Tuning a minibinder against a bacterial flavodoxin-like protein

The target is a bacterial protein containing a flavodoxin-like domain. Its site is a mostly helical surface, bordered by loops, where small hydrophobic patches lie among charged side chains.

The target sequence is: MTRILVVYASDYGNTKKMAEVIAAGVETVPGAEPVLRAAETVSAEDLLTSDGIIFGSPVHMGSMDWRIKKLIDSLCGGMWMKNSLVGKVGAVFATGSGHGHAGSGAELTLLSMLNNFAELGMVIVPLPKSTPGYAQSGLQWGAWSQSADENLKPIGLSDAGLVAARHHGANVARVAEALKGKTLFAG

The starting binder has 63 residues, forming two helices joined by a loop: MSEIEEELEEILEAIKGAIKSVVRLMKQNAQDDGEGEEQFDEILAALFKAQDRVENFLKEVRK

Folding the sequences together gives this model.
């Protein structure tokens, strides 16, 4: 079975719900299984046994949630030194408010997590513009949904965001399945 | 309130069961030809929204 770890940080439940939809997307791919974890519960074994790893974060002050950063700093540094995650598949998603769509921090949040996956030598799965839901809720870096209005009142996840998230999970599972057991990088 | 809580939990479990069924059908459909995928996407999104609403109502009842 191709194992896809889906990790989320969440205060209000919206990022967790999006993570559940991502995991449902993984489940739709024959030969793949999701493992869903809150960031603070992730073990080194969870990361090392996974063929794909998906991080989901709300936008917090233009960047990733501190719990995702803590996970990276506490577990991935040693794995970086040992090249333990090289060749694994990586992907990201985010949720946030509608405050100032231009410069809202969504892209920076997604890119900040992807930068860590690149440093770890992982194969990154983008969100192609052809993906259902992309036109209304997608970013080329990963799945996105507005989850609060300009006054930070929760509004739930959008239909388009849920559709894109389901496909993003399925895409990651298909890529991980295709690459499993293959030598990808020199060294 | 405990009676409402019990009924809402039964509704939540039914929704979760429906989600699992839709995911199973989408998995089978992906192996065949992918027809109806847009309809499955719409149904799945609606079920997750319903789950969210029931979960939020349970939180209110349990306060």
């Amino acid at each position: 079975m191709t194992r896809i770890l889906v990790v989320y940080a969440s205060d209000y439940g919206n990022t967790k719900k999006m993570a559940e939809v991502i995991a449902a997307g993984v489940e739709t791919v024959p030969g793949a299984e999701p493992v869903l974890r809150a960031a603070e519960t992730v073990s080194a074994e969870d990361l090392l046994t996974s063929d794909g790893i998906i991080f989901g974060s709300p936008v917090h002050m233009g960047s990733m949630d501190w719990r995702i950063k803590k996970l990276i700093d506490s577990l991935c540094g040693g794995m970086w030194m040992k090249n333990s995650l090289v060749g694994k598949v990586g992907a990201v998603f985010a949720t946030g408010s509608g405050h100032g769509h231009a410069g809202s921090g969504a892209e920076l949040t997604l890119l900040s997590m992807l930068n860590n996956f690149a440093e770890l030598g992982m194969v990154i799965v983008p969100l192609p513009k052809s993906t259902p839901g992309y036109a209304q809720s997608g970013l080329q870096w990963g799945a996105w949904s507005q989850s609060a209005d300009e006054n930070l009142k929760p509004i739930g996840l959008s239909d388009a965001g849920l559709v894109a998230a389901r496909h993003h999970g399925a895409n990651v599972a298909r890529v991980a399945e295709a690459l499993k057991g293959k030598t990808l990088f020199a060294g | 309130m405990s009676e409402i809580e019990e009924e809402l939990e039964e509704i939540l479990e039914a929704i979760k069961g429906a989600i699992k069924s839709v995911v199973r059908l989408m998995k089978q459909n992906a192996q065949d030809d992918g027809e109806g995928e847009e309809q499955f996407d719409e149904i799945l999104a609606a079920l997750f929204k319903a789950q969210d609403r029931v979960e939020n109502f349970l939180k209110e009842v349990r306060k």

In the starting model, the binder's first helix and loop rest against target E27, T28 and P30. Its second helix spans target K17, E20, V21 and A24 on one side and D159, L162, V163, R166 and H167 on the other. All structures and outcomes here come from prediction, and none has been measured. Each candidate adds several mutations to the best design so far, called the template.

The first candidate, S21T/I43V/A45V/K59R, is predicted to strengthen binding. Only position 45, on the second helix, touches the target consistently: alanine meets target L162, while the larger valine also reaches D159. Better packing is a plausible cause, though the other mutations may contribute. This becomes the template.

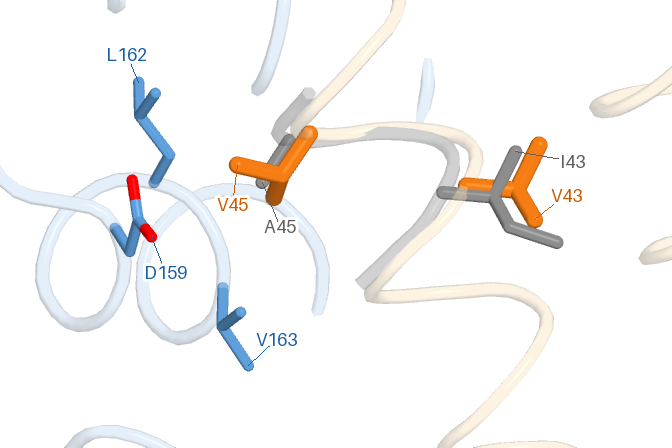
A45V and I43V with target D159, L162 and V163, showing old side chains in gray, new ones in orange and target residues in blue. In every panel, a dashed line is a polar contact in that particular model; the discussion ignores those that don't recur across predictions.

With D41K/F48M/D52S, predicted affinity falls sharply. In the template, binder D41 forms a salt bridge with target R166 and a hydrogen bond to H167, binder F48 covers target E20, V21 and A24, and binder D52 pairs with target K17. The candidate cannot be placed reliably, but a lysine facing arginine and the loss of the aromatic ring are likely liabilities.

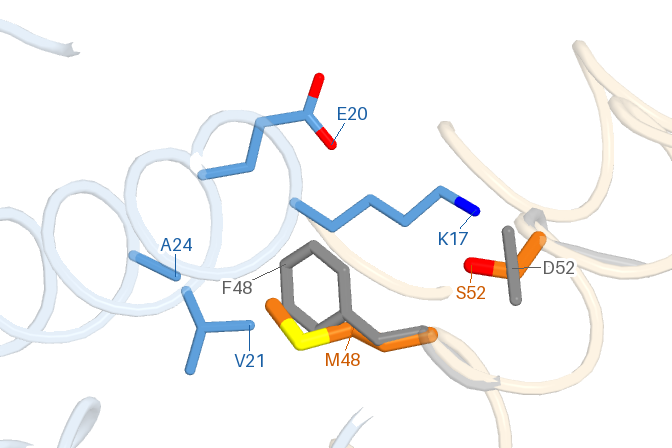
F48M and D52S, overlaid on the template pose, with target K17, E20, V21 and A24.

M26L/F40L/D52S is predicted to be beneficial. Leucine keeps methionine's contacts from the first helix to target T28 and R166, and position 40 stays off the interface. Serine gives up the salt bridge to target K17, which now lies against binder F48 and hydrogen bonds to binder Q51, previously paired with target E20. Binder L44 also gains contact with target R166. This rearrangement may repay the lost bridge, and all three mutations are carried forward.

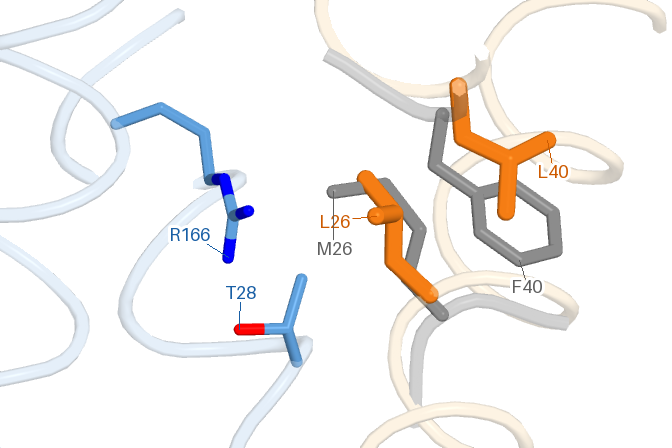
M26L and F40L with target T28 and R166.

The calculation strongly disfavors K27I/Q31E/L44F. Binder K27 and Q31 both lean on target P30, a contact that isoleucine loses and glutamate hardly keeps. Phenylalanine at 44 adds contacts with target V21 and A24, so extra packing in one place does not guarantee a better design.

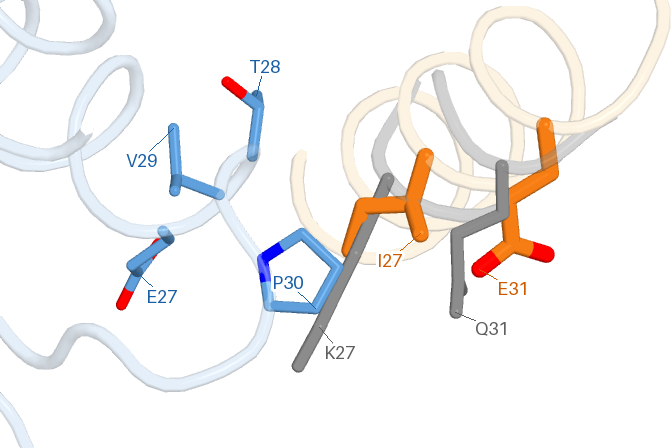
K27I and Q31E beside target E27, T28, V29 and P30.

K27G/D41E/Q51Y is predicted to weaken binding greatly, and its pose is uncertain. Glycine removes the side chain that lay against target T28 and P30, and tyrosine replaces a hydrogen bond partner of target K17. Glutamate keeps the charge at 41 but may be too long to suit target R166 and H167.

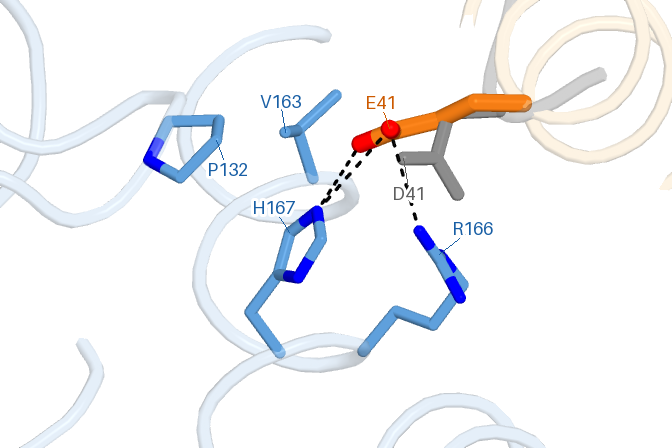
D41E with target V163, R166 and H167.

For L26E/Q31W/S52V, the predicted effect is severely deleterious. No dependable complex emerges, leaving the old contacts as the only guide. Glutamate puts a charge where leucine rested on target T28 and R166, suggesting that nonpolar packing matters here even beside an arginine. Tryptophan may also crowd target P30.

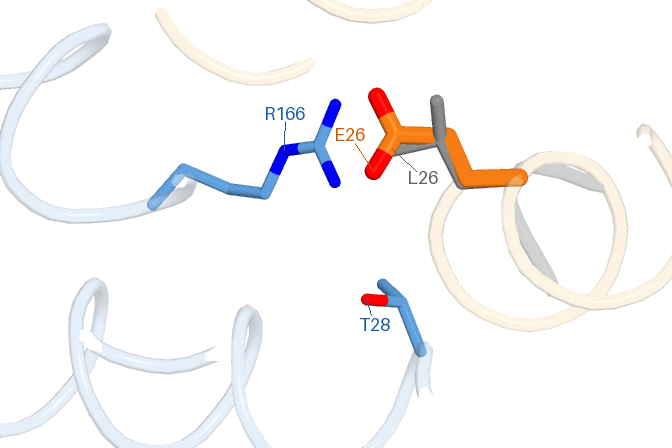
L26E, overlaid on the template pose, with target T28 and R166.

L26K/V45A/K49E brings a large drop in predicted affinity, with no settled pose. Binder K49 normally pairs with target D159, hydrogen bonds to the backbone of L157 and lies along L162. Glutamate cannot donate that bond and would probably repel the aspartate. Meanwhile, alanine shrinks the neighboring packing surface, and lysine at 26 brings positive charge toward target R166.

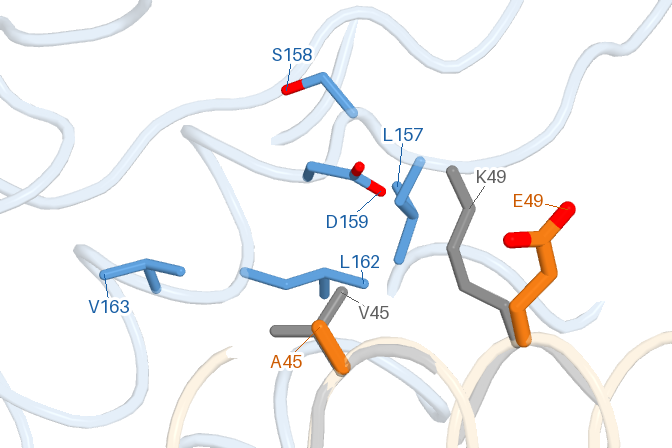
K49E and V45A, overlaid on the template pose, with target L157, D159, L162 and V163.

Predicted affinity falls with V45I/F48Y/S52T/E55D. Isoleucine retains valine's partners, threonine remains at the fringe, and aspartate preserves the salt bridge from binder position 55 to target K17. The clearest change is at 48: phenylalanine contacts target K17, E20, V21 and A24, whereas tyrosine keeps only V21. Its added hydroxyl may push the ring out of place.

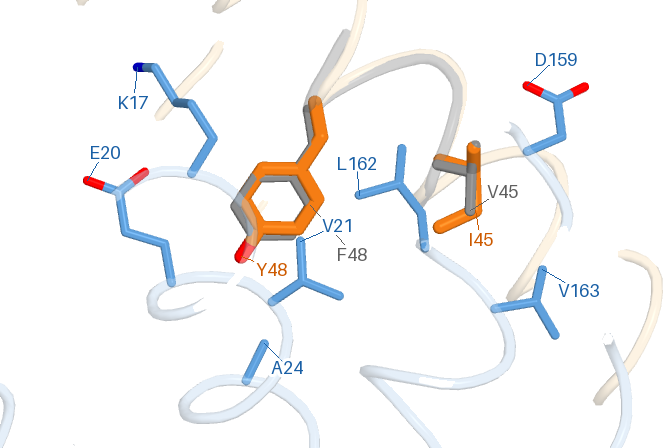
F48Y and V45I with target K17, E20, V21, A24, D159, L162 and V163.

K27S/F48H/R59V is heavily disfavored by the calculation. Serine gains a hydrogen bond to the backbone of target T28 but loses P30, and histidine gains one to target K17 but loses A24. Valine drops a glancing contact with target Y12, and binder E55 loses its salt bridge. The new hydrogen bonds appear to be poor compensation.

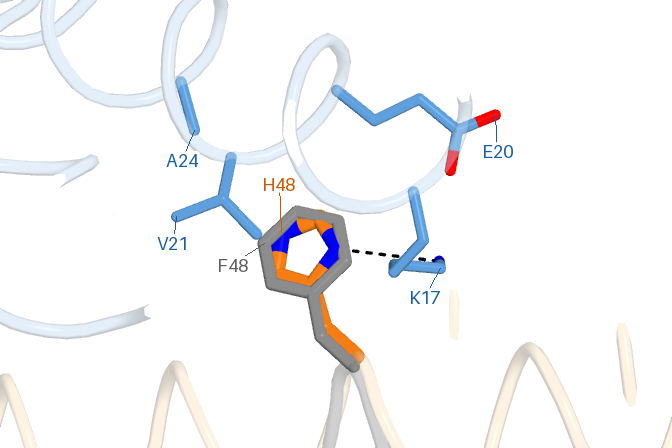
F48H with target K17, E20, V21 and A24.

The candidate L26D/F48V/K49Y is predicted to bind far more weakly. Its placement is unresolved, but each mutation removes something the template uses: nonpolar contact with target T28, a broad ring over target V21 and A24, and a positive partner for target D159.

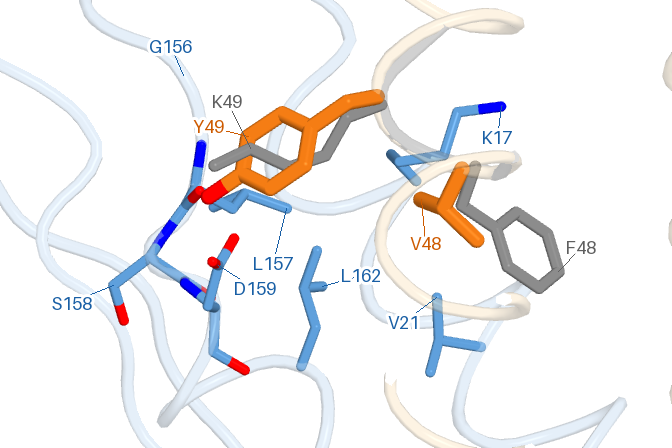
K49Y and F48V, overlaid on the template pose, with target K17, V21, L157, D159 and L162.

On the first helix, V23R/L26F/K27Q lowers predicted affinity steeply. The original residues lie against target E27, T28, P30 and R166. Arginine and phenylalanine may be too bulky for this stretch, although there is no trustworthy pose to confirm it.

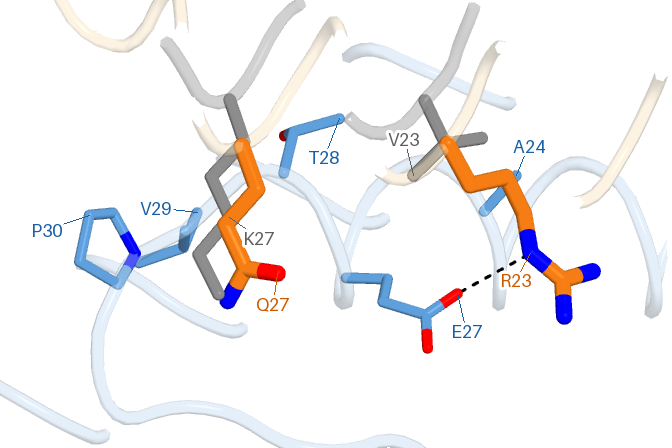
V23R and K27Q with target A24, E27, T28 and P30.

V23R/A30T/E37D is predicted to be strongly deleterious, again without a clear pose. Arginine could in principle pair with target E27, yet neither candidate carrying it fares well. Shortening binder E37 may also strain its salt bridge to target R166, while the replaced alanine only grazed target T28.

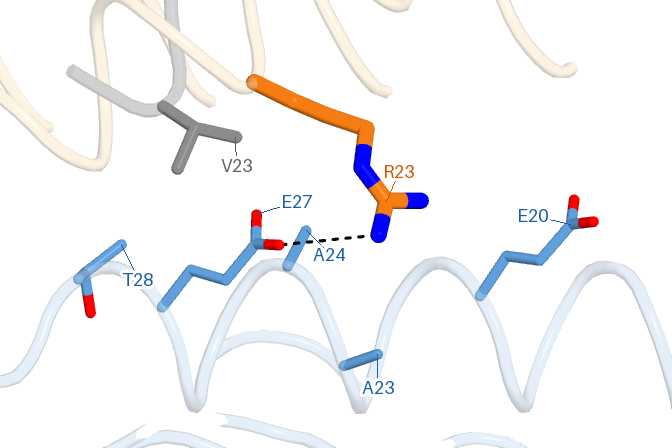
V23R with target E20, A24, E27 and T28.

Under L26T/K27V/D41R/K49I, predicted binding weakens drastically. The model finds no convincing arrangement, and charge offers a likely reason: arginine at 41 would face target R166, and isoleucine at 49 cannot pair with target D159. The shorter side chains at 26 and 27 may also reach target T28 less well.

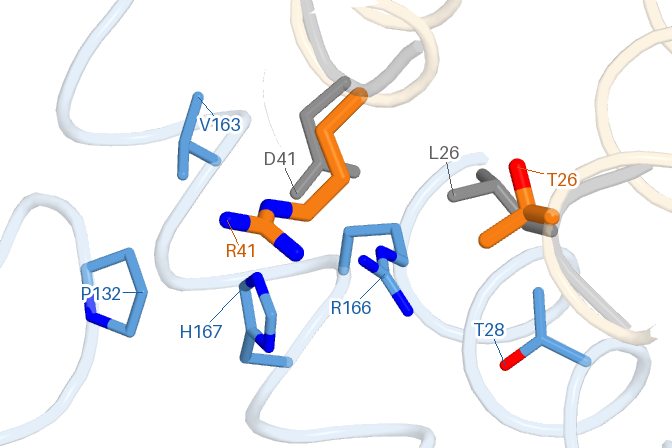
D41R and L26T, overlaid on the template pose, with target T28, R166 and H167.

The calculation disfavors V23F/K49R/Q51R by a wide margin and leaves the pose undetermined. Phenylalanine adds bulk beside target E27, and arginine at 51 puts a like charge near target K17. Arginine at 49 keeps its charge but may not reproduce lysine's fit at target L157 and D159.

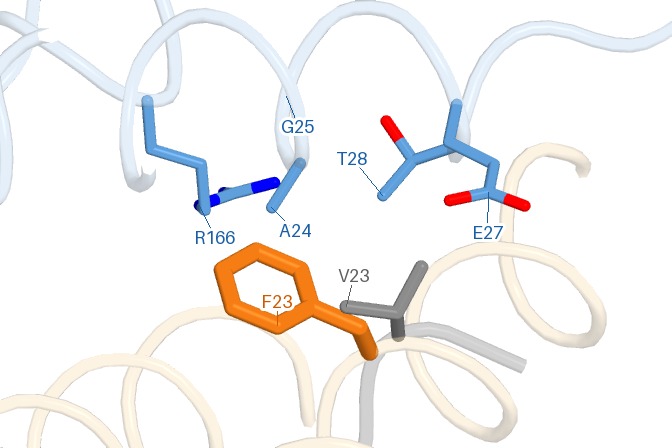
V23F with target A24, E27, T28 and R166.

Q51S/S52G/L58I is predicted to be roughly neutral. Serine at 51 keeps the hydrogen bond to target K17, position 52 still only brushes that lysine, and 58 stays away from the target. These preserved contacts fit the outcome, and the template is unchanged.

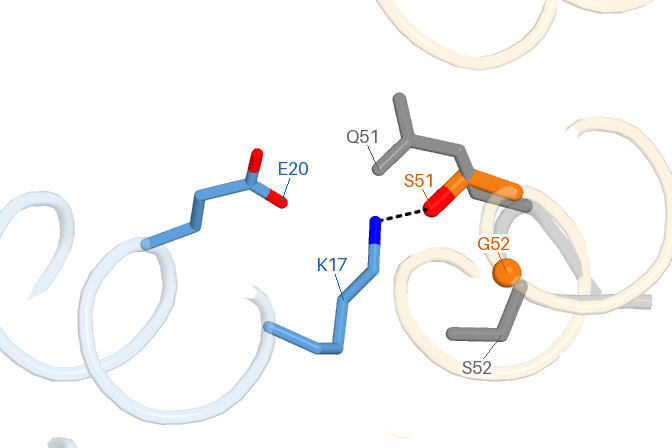
Q51S and S52G with target K17 and E20.

Along the second helix, D41W/V45R/F48K is predicted to weaken binding severely, and no reliable pose is found. Tryptophan removes an acid that paired with target R166, arginine puts a charge where valine met target L162 and V163, and lysine replaces the ring over target V21 and A24. Although target D159 and E20 lie nearby, their opposite charges apparently cannot make up for these losses.

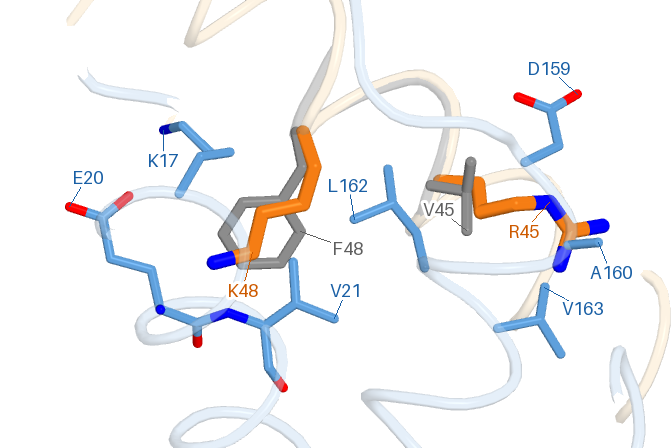
F48K and V45R, overlaid on the template pose, with target K17, E20, V21, D159, L162 and V163.

With A14E/A30D/G36L, predicted affinity rises. In the binder's loop, A30 scarcely reached target T28, whereas aspartate settles against target P30, and binder Q31 gains a hydrogen bond to target R174. Positions 14 and 36 make no lasting target contact, though replacing glycine could steady the second helix. The contributions cannot be separated, and all three mutations are kept.

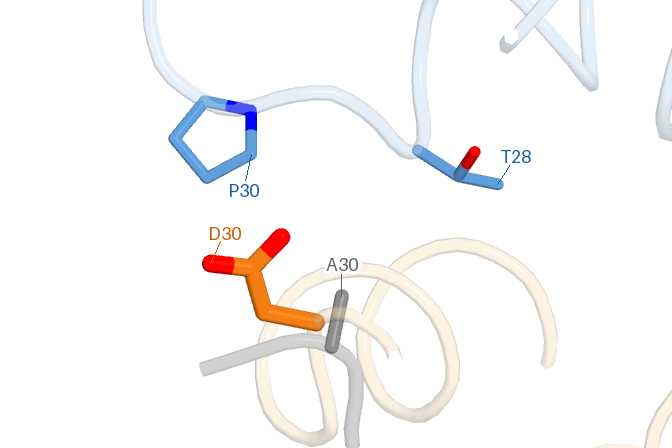
A30D with target T28 and P30.

The best design overall combines S21T/I43V/A45V/K59R, M26L/F40L/D52S and A14E/A30D/G36L. Its interface is confidently modelled, and it is predicted to bind far better than the start.

Its sequence is: MSEIEEELEEILEEIKGAIKTVVRLLKQNDQDDGELEEQLDEVLVALFKAQSRVENFLREVRK

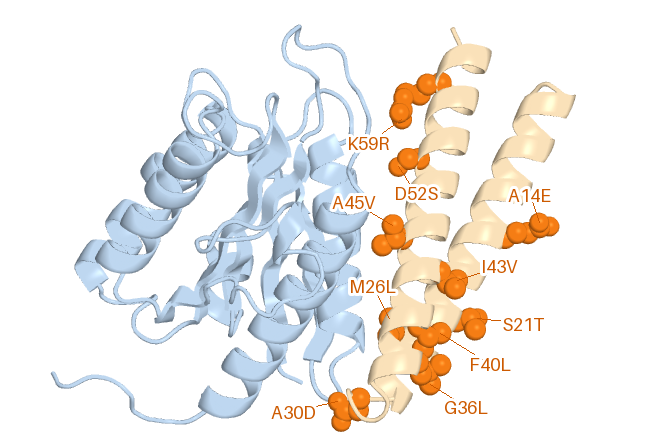
The final complex, with the target in pale blue, the binder in pale orange and side chains that differ from the start as orange spheres.

Against this target, the predictions favor a second helix with hydrophobic packing flanked by matched charges. Binder F48 covers the target patch around V21 and A24, binder V45 meets target L162 and V163, and binder L44 lies against target R166. The binder's acids E37 and D41 pair with that arginine, while binder K49 pairs with target D159. Target K17 takes a hydrogen bond partner at 51, either glutamine or serine, and a salt bridge from binder E55, so an acid at 52 appears dispensable. Along the first helix and loop, the favored residues are V23, L26, K27 and D30 against target E27 through P30, with binder Q31 reaching target R174.

The predictions disfavor candidates that reverse the charge at binder 41 or 49, replace F48, put a charged or polar residue at 26, enlarge 23, or give up the reach of K27 to target P30. Because every mutation comes in a group, these preferences are inferences, best supported where different candidates point the same way.